# Tuning a minibinder against a Streptomyces chorismate mutase

The starting design is a 66-residue minibinder that lays two helices and an N-terminal loop against a largely helical surface of its target, a chorismate mutase from an unclassified Streptomyces. All structures and binding outcomes here are computed predictions; none comes from an experiment.

Target sequence: MARATDSLAESLHAHIAELDADIIELVRRRSELGAELVTCRRAAGRPAVELARENDVLQRYGAALGRPGTALAMILTELGRRRPPARGPEPAPARRPQTTAAATDADRPRTG

Starting design: SRLDLTPESRERIKANAEMLMRDYKRKRRSGTLSEKDMNTYEGFEDFLRDNGMFEEAEEMKRVLSQ

A model of the two together, with the target as the first chain:
């Protein structure tokens, strides 16, 4: 039988995997909003205001996550500046219920 | 690099670096520089270097050194 330590590690890996799926989805949504902001910025023409807002984001991440957090914020901001890939990656399912939901015709998993 | 920066992105990142360096100099002069501020500046420098903006990274390193 697996040792208790191995069972704990398996459980932690499963929890981390769920968090990663959530993080990926949030990053995708953030990138889409960032792309919309680029369009709004070009129309509005207020570069100094937008630069200050980007600086605020960097400071928020750096304060919360430290030095690597600032680099992460730059990566996230740049993802929003790029056009999303055509037909982008399919969105990760938001936490698949254990059931293998059959068709895409089903809306959300009912047992939310 | 993972991020293949467009010329437009490089120019905006460069402007961001200039704003951060001004912010740093102001806080250093007024004695209000914090550890959180240094996380921001040094993390930004790391990003510049990791993405091939070496001249900007070196300039920022110089400013942060004094």
């Amino acid at each position: 039988m697996a040792r208790a330590t191995d069972s704990l590690a398996e459980s932690l890996h499963a929890h981390i995997a769920e968090l990663d799926a959530d993080i990926i989805e949030l990053v995708r949504r953030r990138s889409e909003l960032g792309a919309e902001l680029v369009t709004c910025r070009r129309a509005a023409g207020r570069p100094a205001v937008e630069l200050a807002r980007e600086n605020d984001v960097l400071q928020r991440y750096g304060a919360a996550l430290g030095r690597p957090g600032t680099a992460l914020a730059m990566i996230l901001t740049e993802l929003g500046r790029r056009r999303p890939p055509a037909r982008g990656p399919e969105p990760a399912p938001a936490r698949r219920p254990q059931t293998t939901a059959a068709a895409t015709d089903a809306d959300r998993p009912r047992t939310g | 690099s993972r991020l293949d920066l467009t010329p437009e992105s490089r120019e905006r990142i460069k402007a961001n670096a200039e704003m951060l360096m001004r912010d740093y100099k102001r806080k250093r002069r007024s004695g209000t520089l914090s550890e959180k501020d240094m996380n921001t500046y040094e993390g930004f420098e790391d990003f510049l270097r990791d993405n091939g903006m070496f001249e900007e990274a070196e300039e920022m390193k110089r400013v942060l050194s004094q």

The binder's loop rests by target Ile75 and Glu78. Its first helix runs past target Leu51, Glu54 and Asn55, while its second covers the stretch from Leu58 to Ile75. Each design below modifies the baseline, meaning the best design so far.

## 1. What does S9Y+N16E+G43S do?

Prediction: The modelled interaction gets far weaker. In the baseline, binder Ser9 and Asn16 hydrogen-bond to target Glu78 and Glu54, and binder Gly43 lies close to target Thr70. The variant has no reliable pose. Placing a glutamate near Glu54 or crowding the glycine site could be costly, but the effects are not separated.

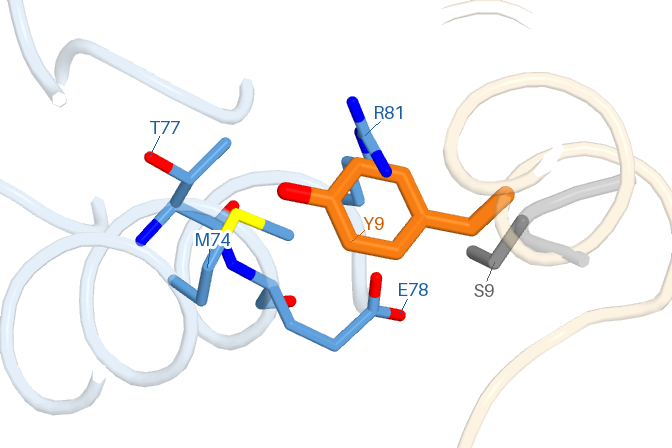
S9Y, overlaid on the earlier pose near target Met74, Glu78 and Arg81, with the old side chain gray, the new one orange and target residues blue. Here and below, any dashes link polar atoms that lie close in one sampled model; some don't hold up in repeat predictions, and the text doesn't count them.

## 2. How does L3W+I13K+M19A fare?

Prediction: It is a poorer predicted binder. Three hydrophobic contacts are at stake: binder Leu3 against target Ile75, Ile13 against Met74, and Met19 against Leu51. Adding bulk, introducing charge and trimming a side chain might each disturb this packing, though the new pose is too uncertain to tell.

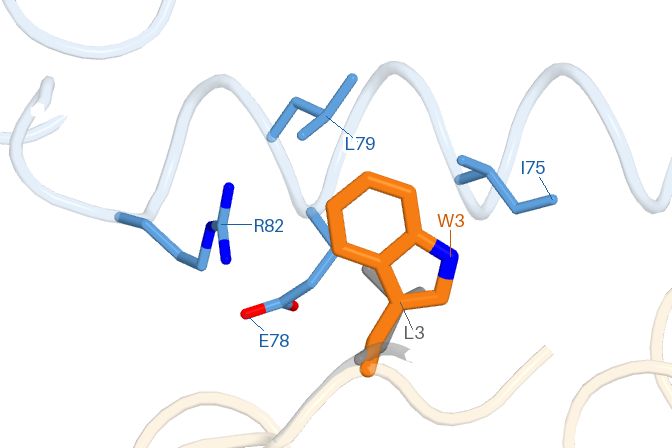
L3W, overlaid on the earlier pose near target Ile75, Glu78, Leu79 and Arg82.

## 3. What follows from L3Q+K36E+F47Y?

Prediction: Modelled binding is about the same, and the baseline stays. Binder Gln3 loses the leucine's contacts, Glu36 still meets target Ala63, and binder Tyr47 keeps target Met74 but leaves Ile75. Together, these losses appear tolerable.

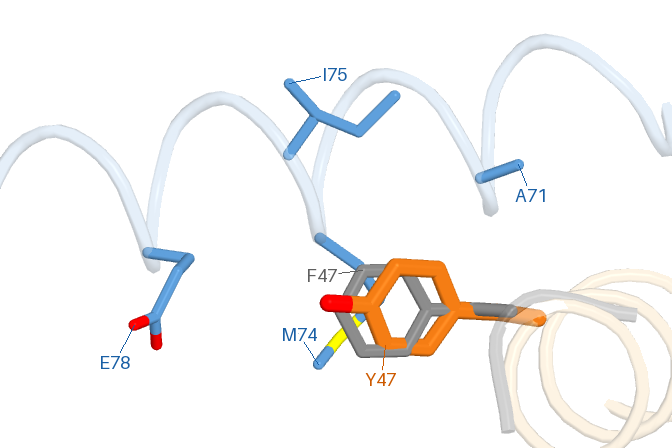
F47Y beside target Ala71, Met74 and Ile75.

## 4. What is the effect of R12K+A15R+N16P?

Prediction: The predicted effect is strongly negative. Binder Arg12 originally forms a salt bridge with target Glu54, while binder Ala15 and Asn16 lean on target Leu51. No dependable pose emerges. Proline lacks a backbone amide hydrogen and may distort the first helix, although the other replacements could contribute.

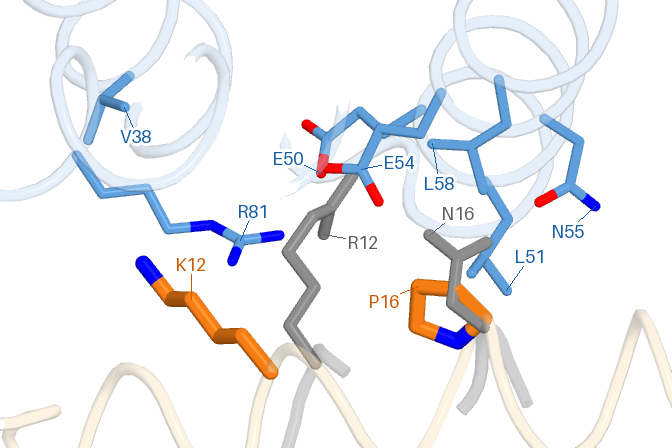
R12K and N16P near target Leu51, Glu54 and Arg81.

## 5. Does D46S alone matter?

Prediction: Yes, this design is predicted to bind worse. Asp46, on the binder's second helix, forms a salt bridge with target Arg67 that neutral serine cannot reproduce. Losing that pairing is the likely cause, though the variant cannot be placed with confidence.

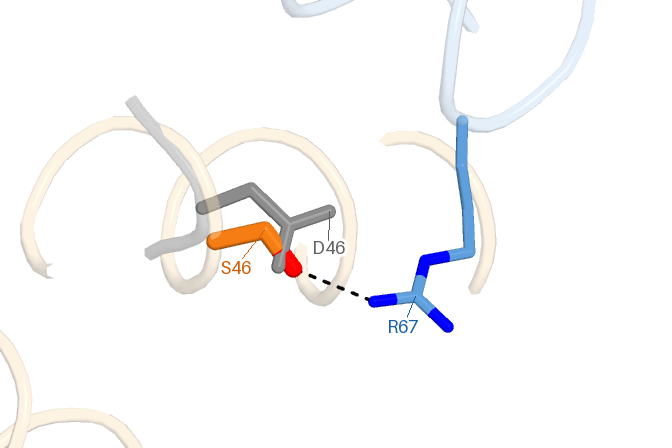
D46S beside target Arg67.

## 6. What happens with N16F+F44P+D46Y?

Prediction: Expected binding is greatly diminished, and the pose is unresolved. The replacements remove the binder side chains that hydrogen-bond to target Glu54, cover Leu58 and Met74, and pair with Arg67. Proline may also disrupt the second helix, so there are several plausible causes.

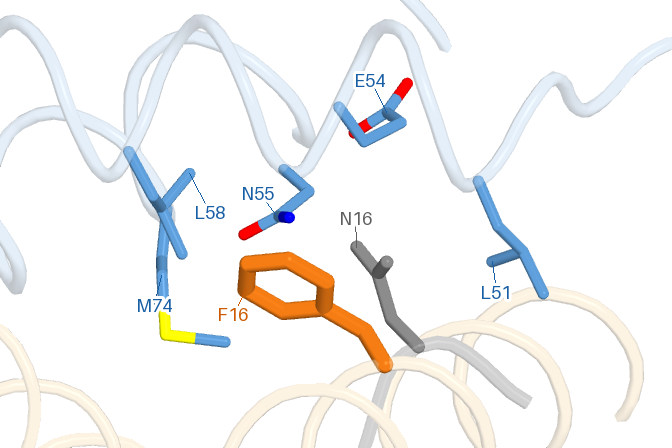
N16F among target Leu51, Glu54, Leu58 and Met74.

## 7. What does S9Y do by itself?

Prediction: The modelled interaction gets stronger, and this becomes the baseline. Binder Tyr9 lies against target Glu78, replacing the serine's hydrogen bond. Elsewhere, binder Asp4, Asn16 and Asp23 gain hydrogen bonds to target Arg82, Asn55 and Gln59, respectively, while some packing disappears. The broad ring may help reseat the binder. Design 1's loss therefore probably involves its other replacements.

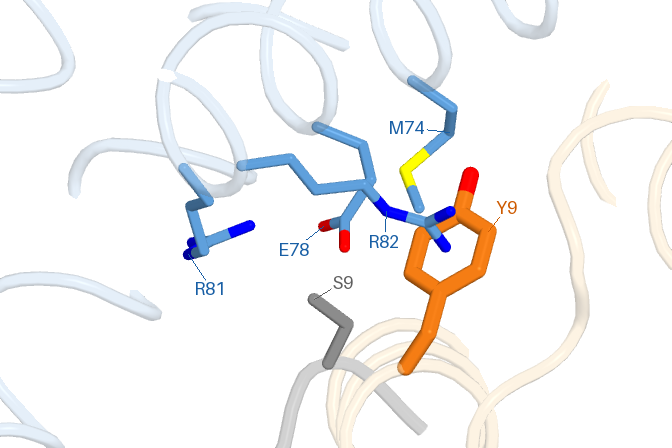
S9Y near target Met74, Glu78, Arg81 and Arg82.

## 8. How does N16V compare?

Prediction: Computed binding is essentially unchanged, so the baseline keeps Asn16. That asparagine contacts target Leu51, Asn55 and Leu58, whereas valine meets Met74. Binder Leu20 also shifts from target Asn55 to Leu58. The gains and losses seem to balance.

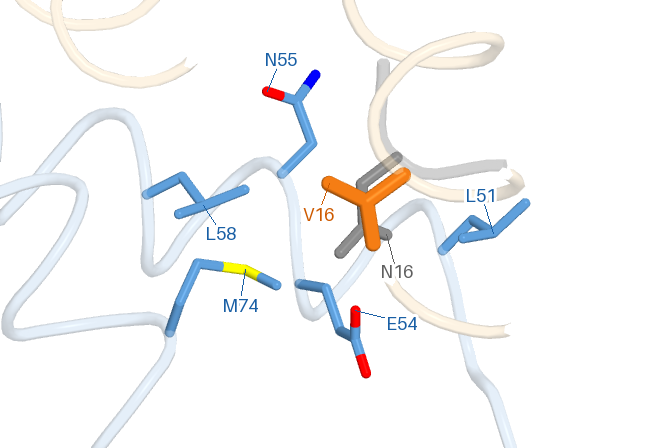
N16V among target Leu51, Asn55, Leu58 and Met74.

## 9. What comes of L3V+D4I+K36F?

Prediction: The predicted effect is negative. In the binder's loop, Leu3 touches target Ile75, Glu78 and Arg82, and binder Asp4 makes a backbone hydrogen bond with Arg82. Neither replacement holds a lasting contact. Since binder Phe36 retains target Ala63, the loosened loop is the likelier explanation.

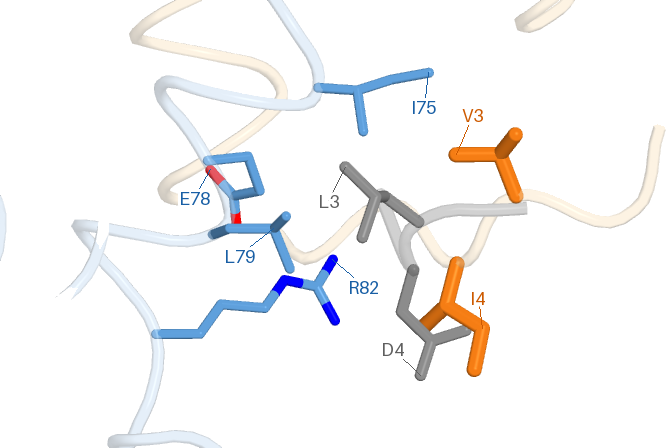
L3V and D4I near target Ile75, Glu78 and Arg82.

## 10. What does Y9D change?

Prediction: This is a far poorer predicted binder, with no trustworthy pose. The binder exchanges a ring resting on target Glu78 for a short, negatively charged side chain. Lost packing and repulsion between the two acids probably both contribute.

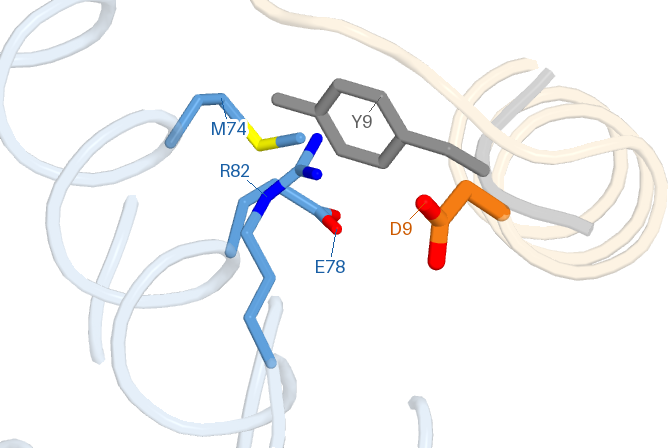
Y9D near target Met74, Glu78 and Arg82.

## 11. How does M19I+L20G+T40I perform?

Prediction: The modelled interaction gets weaker. Binder Ile19 loses the methionine's contact with target Ala52, and binder Gly20 only grazes target Asn55, where leucine packs. Binder Ile40 trades target Leu58 for Gly62 and Ala63. Thinner packing and glycine's flexibility within a helix are possible causes, but neither is isolated.

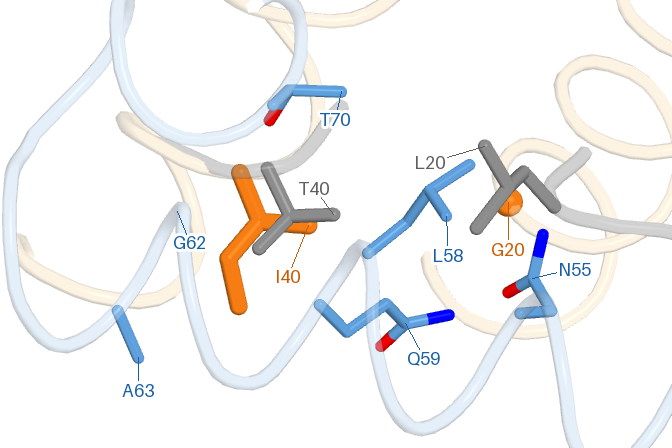
T40I and L20G near target Asn55, Leu58, Gln59 and Thr70.

## 12. What about L3T+K36Y+D46W?

Prediction: It is predicted to bind much worse. The original binder residues contact target Glu78, Ala63 and Arg67, respectively; their replacements cannot be reliably located. Losing the Arg67 salt bridge is a reasonable suspect given design 5, though it may not explain the whole drop.

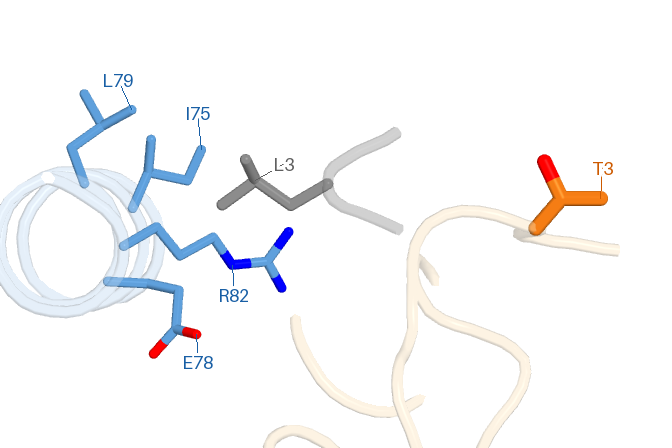
L3T, overlaid on the earlier pose near target Ile75, Glu78 and Arg82.

## 13. Where does D4H+D46S+F47V lead?

Prediction: These replacements sharply diminish expected binding. Binder His4 loses the backbone hydrogen bond with target Arg82, and binder Ser46 no longer engages target Arg67. Binder Val47 still meets target Ala71 and Met74, with a smaller side chain than phenylalanine. Several losses may be adding up.

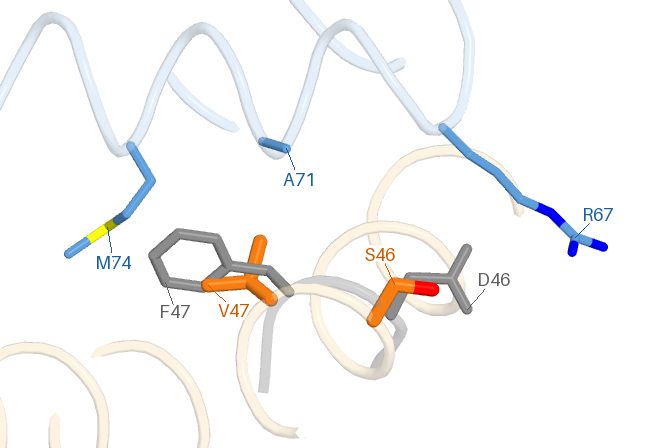
F47V and D46S beside target Arg67, Ala71 and Met74.

## 14. What is the effect of Y9K?

Prediction: The design is predicted to bind worse. Binder Lys9 keeps the packing against target Glu78 and adds a salt bridge, but the binder's loop loses its Ile75 contact and its hydrogen bond with Arg82 on the target. Alongside serine and aspartate, lysine suggests that tyrosine's shape counts for more here than complementary charge.

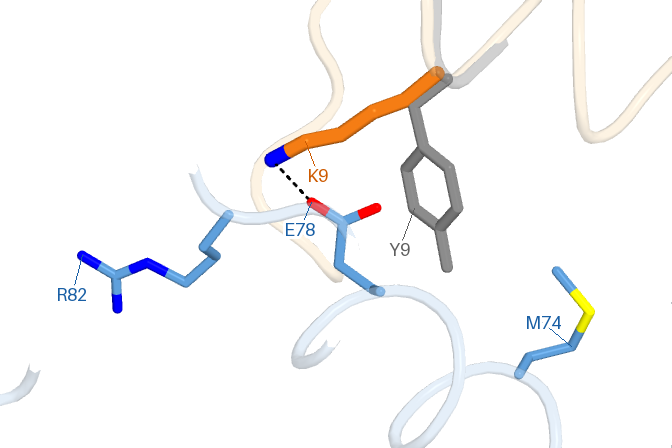
Y9K near target Met74, Glu78 and Arg82.

## 15. How does E11A+N16V+N39Y fare?

Prediction: It is a better predicted binder, and all three replacements enter the baseline. Binder Tyr39 spreads across target Gly62, Gly66 and Arg67, where asparagine meets only Gly66. Binder Val16 again switches to target Met74, while binder position 11 makes no lasting contact either way. Glycines leave backbone exposed for a flat ring to cover, and N16V alone is neutral, so Tyr39 is a plausible contributor. Helix-favoring Ala11 could also help.

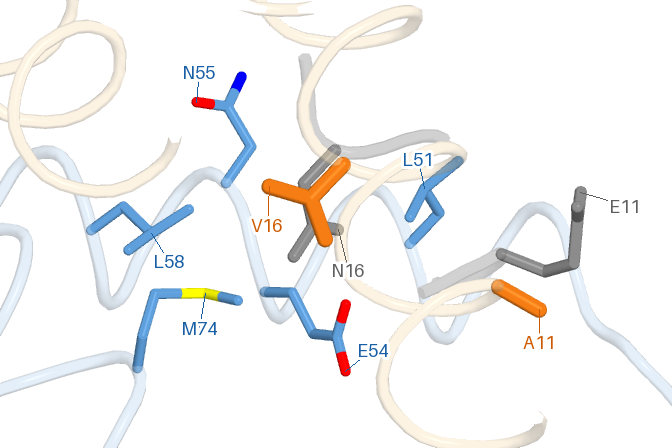
N16V and E11A, with target Leu51, Asn55, Leu58 and Met74.

## 16. What happens with R22E+D37N+F44M?

Prediction: The combination boosts predicted binding and is carried forward. Binder Asn37 hydrogen-bonds to target Gln59, which aspartate only brushes. Binder Met44 preserves the phenylalanine's contacts with target Thr70 and Met74, and binder Glu22 gives up the arginine's marginal contact with target Leu51. Binder Asp23 also gains a hydrogen bond to target Asn55. The added polar pairings may explain the gain, but no single replacement can be credited.

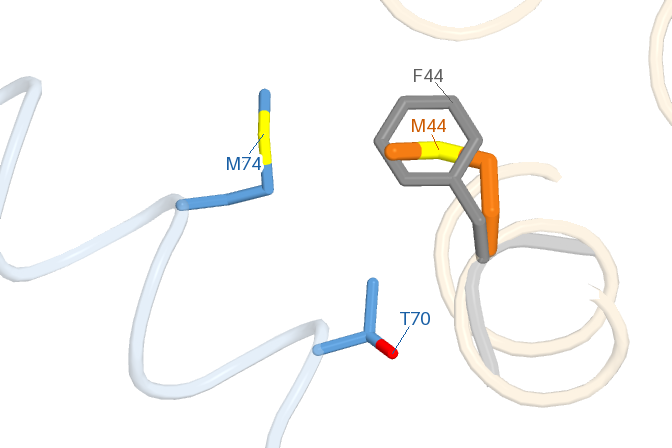
F44M beside target Thr70 and Met74.

## 17. Does L3T alone matter?

Prediction: The predicted effect is neutral, and the baseline retains Leu3. Threonine drops the leucine's contact with target Glu78, suggesting that this side chain contributes little in the present baseline.

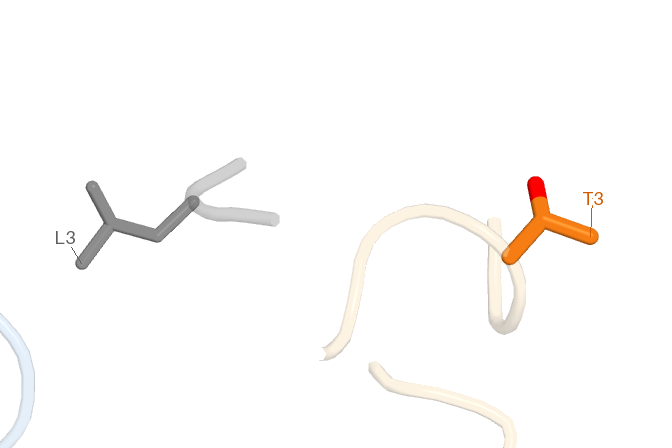
L3T, with the old binder overlaid on the new pose and no target residue near enough to draw.

## 18. What does F47Y do by itself?

Prediction: The modelled interaction holds about level, so binder Phe47 stays. Both rings rest on target Ala71 and Met74, and the added hydroxyl appears to bring neither benefit nor strain.

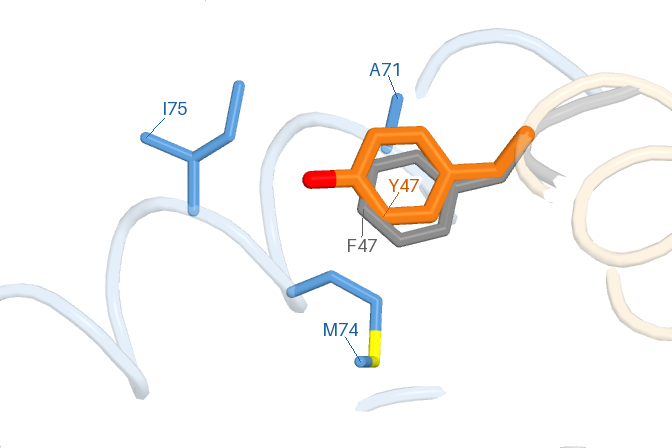
F47Y beside target Ala71, Met74 and Ile75.

## Which design comes out best?

Design 16 is the best overall and is predicted to bind far better than the start, with a confidently modelled interface. It carries S9Y+E11A+N16V+R22E+D37N+N39Y+F44M.

Final design: SRLDLTPEYRARIKAVAEMLMEDYKRKRRSGTLSEKNMYTYEGMEDFLRDNGMFEEAEEMKRVLSQ

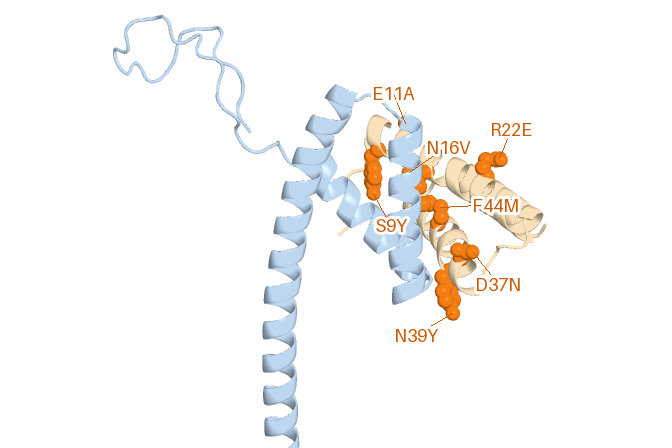
The final complex, with the target pale blue, the binder pale orange and side chains that differ from the start as orange spheres.

## What does this target want from a binder?

The predictions most clearly favor tyrosine at binder position 9, against target Glu78, and an acid at position 46, paired with target Arg67. Single replacements support both. Binder Glu42 also pairs with that arginine, and binder Arg12 bridges target Glu54 and Glu78, though neither is tested alone.

Around target Met74, the models favor nonpolar packing from binder Val16, Met44 and a ring at 47, either phenylalanine or tyrosine. Binder Met19 and Leu20 cover target Leu51 and Leu58. Combined replacements give more tentative support to a ring at binder position 39 over the target's glycines, an amide at 37 facing target Gln59, and a loop that keeps its backbone hydrogen bond with target Arg82.

The predictions argue against small or charged residues at binder position 9, especially aspartate, and against removing the acid at 46. Introducing proline or glycine into the contacting helices also looks unfavorable, although those replacements appear only in combinations.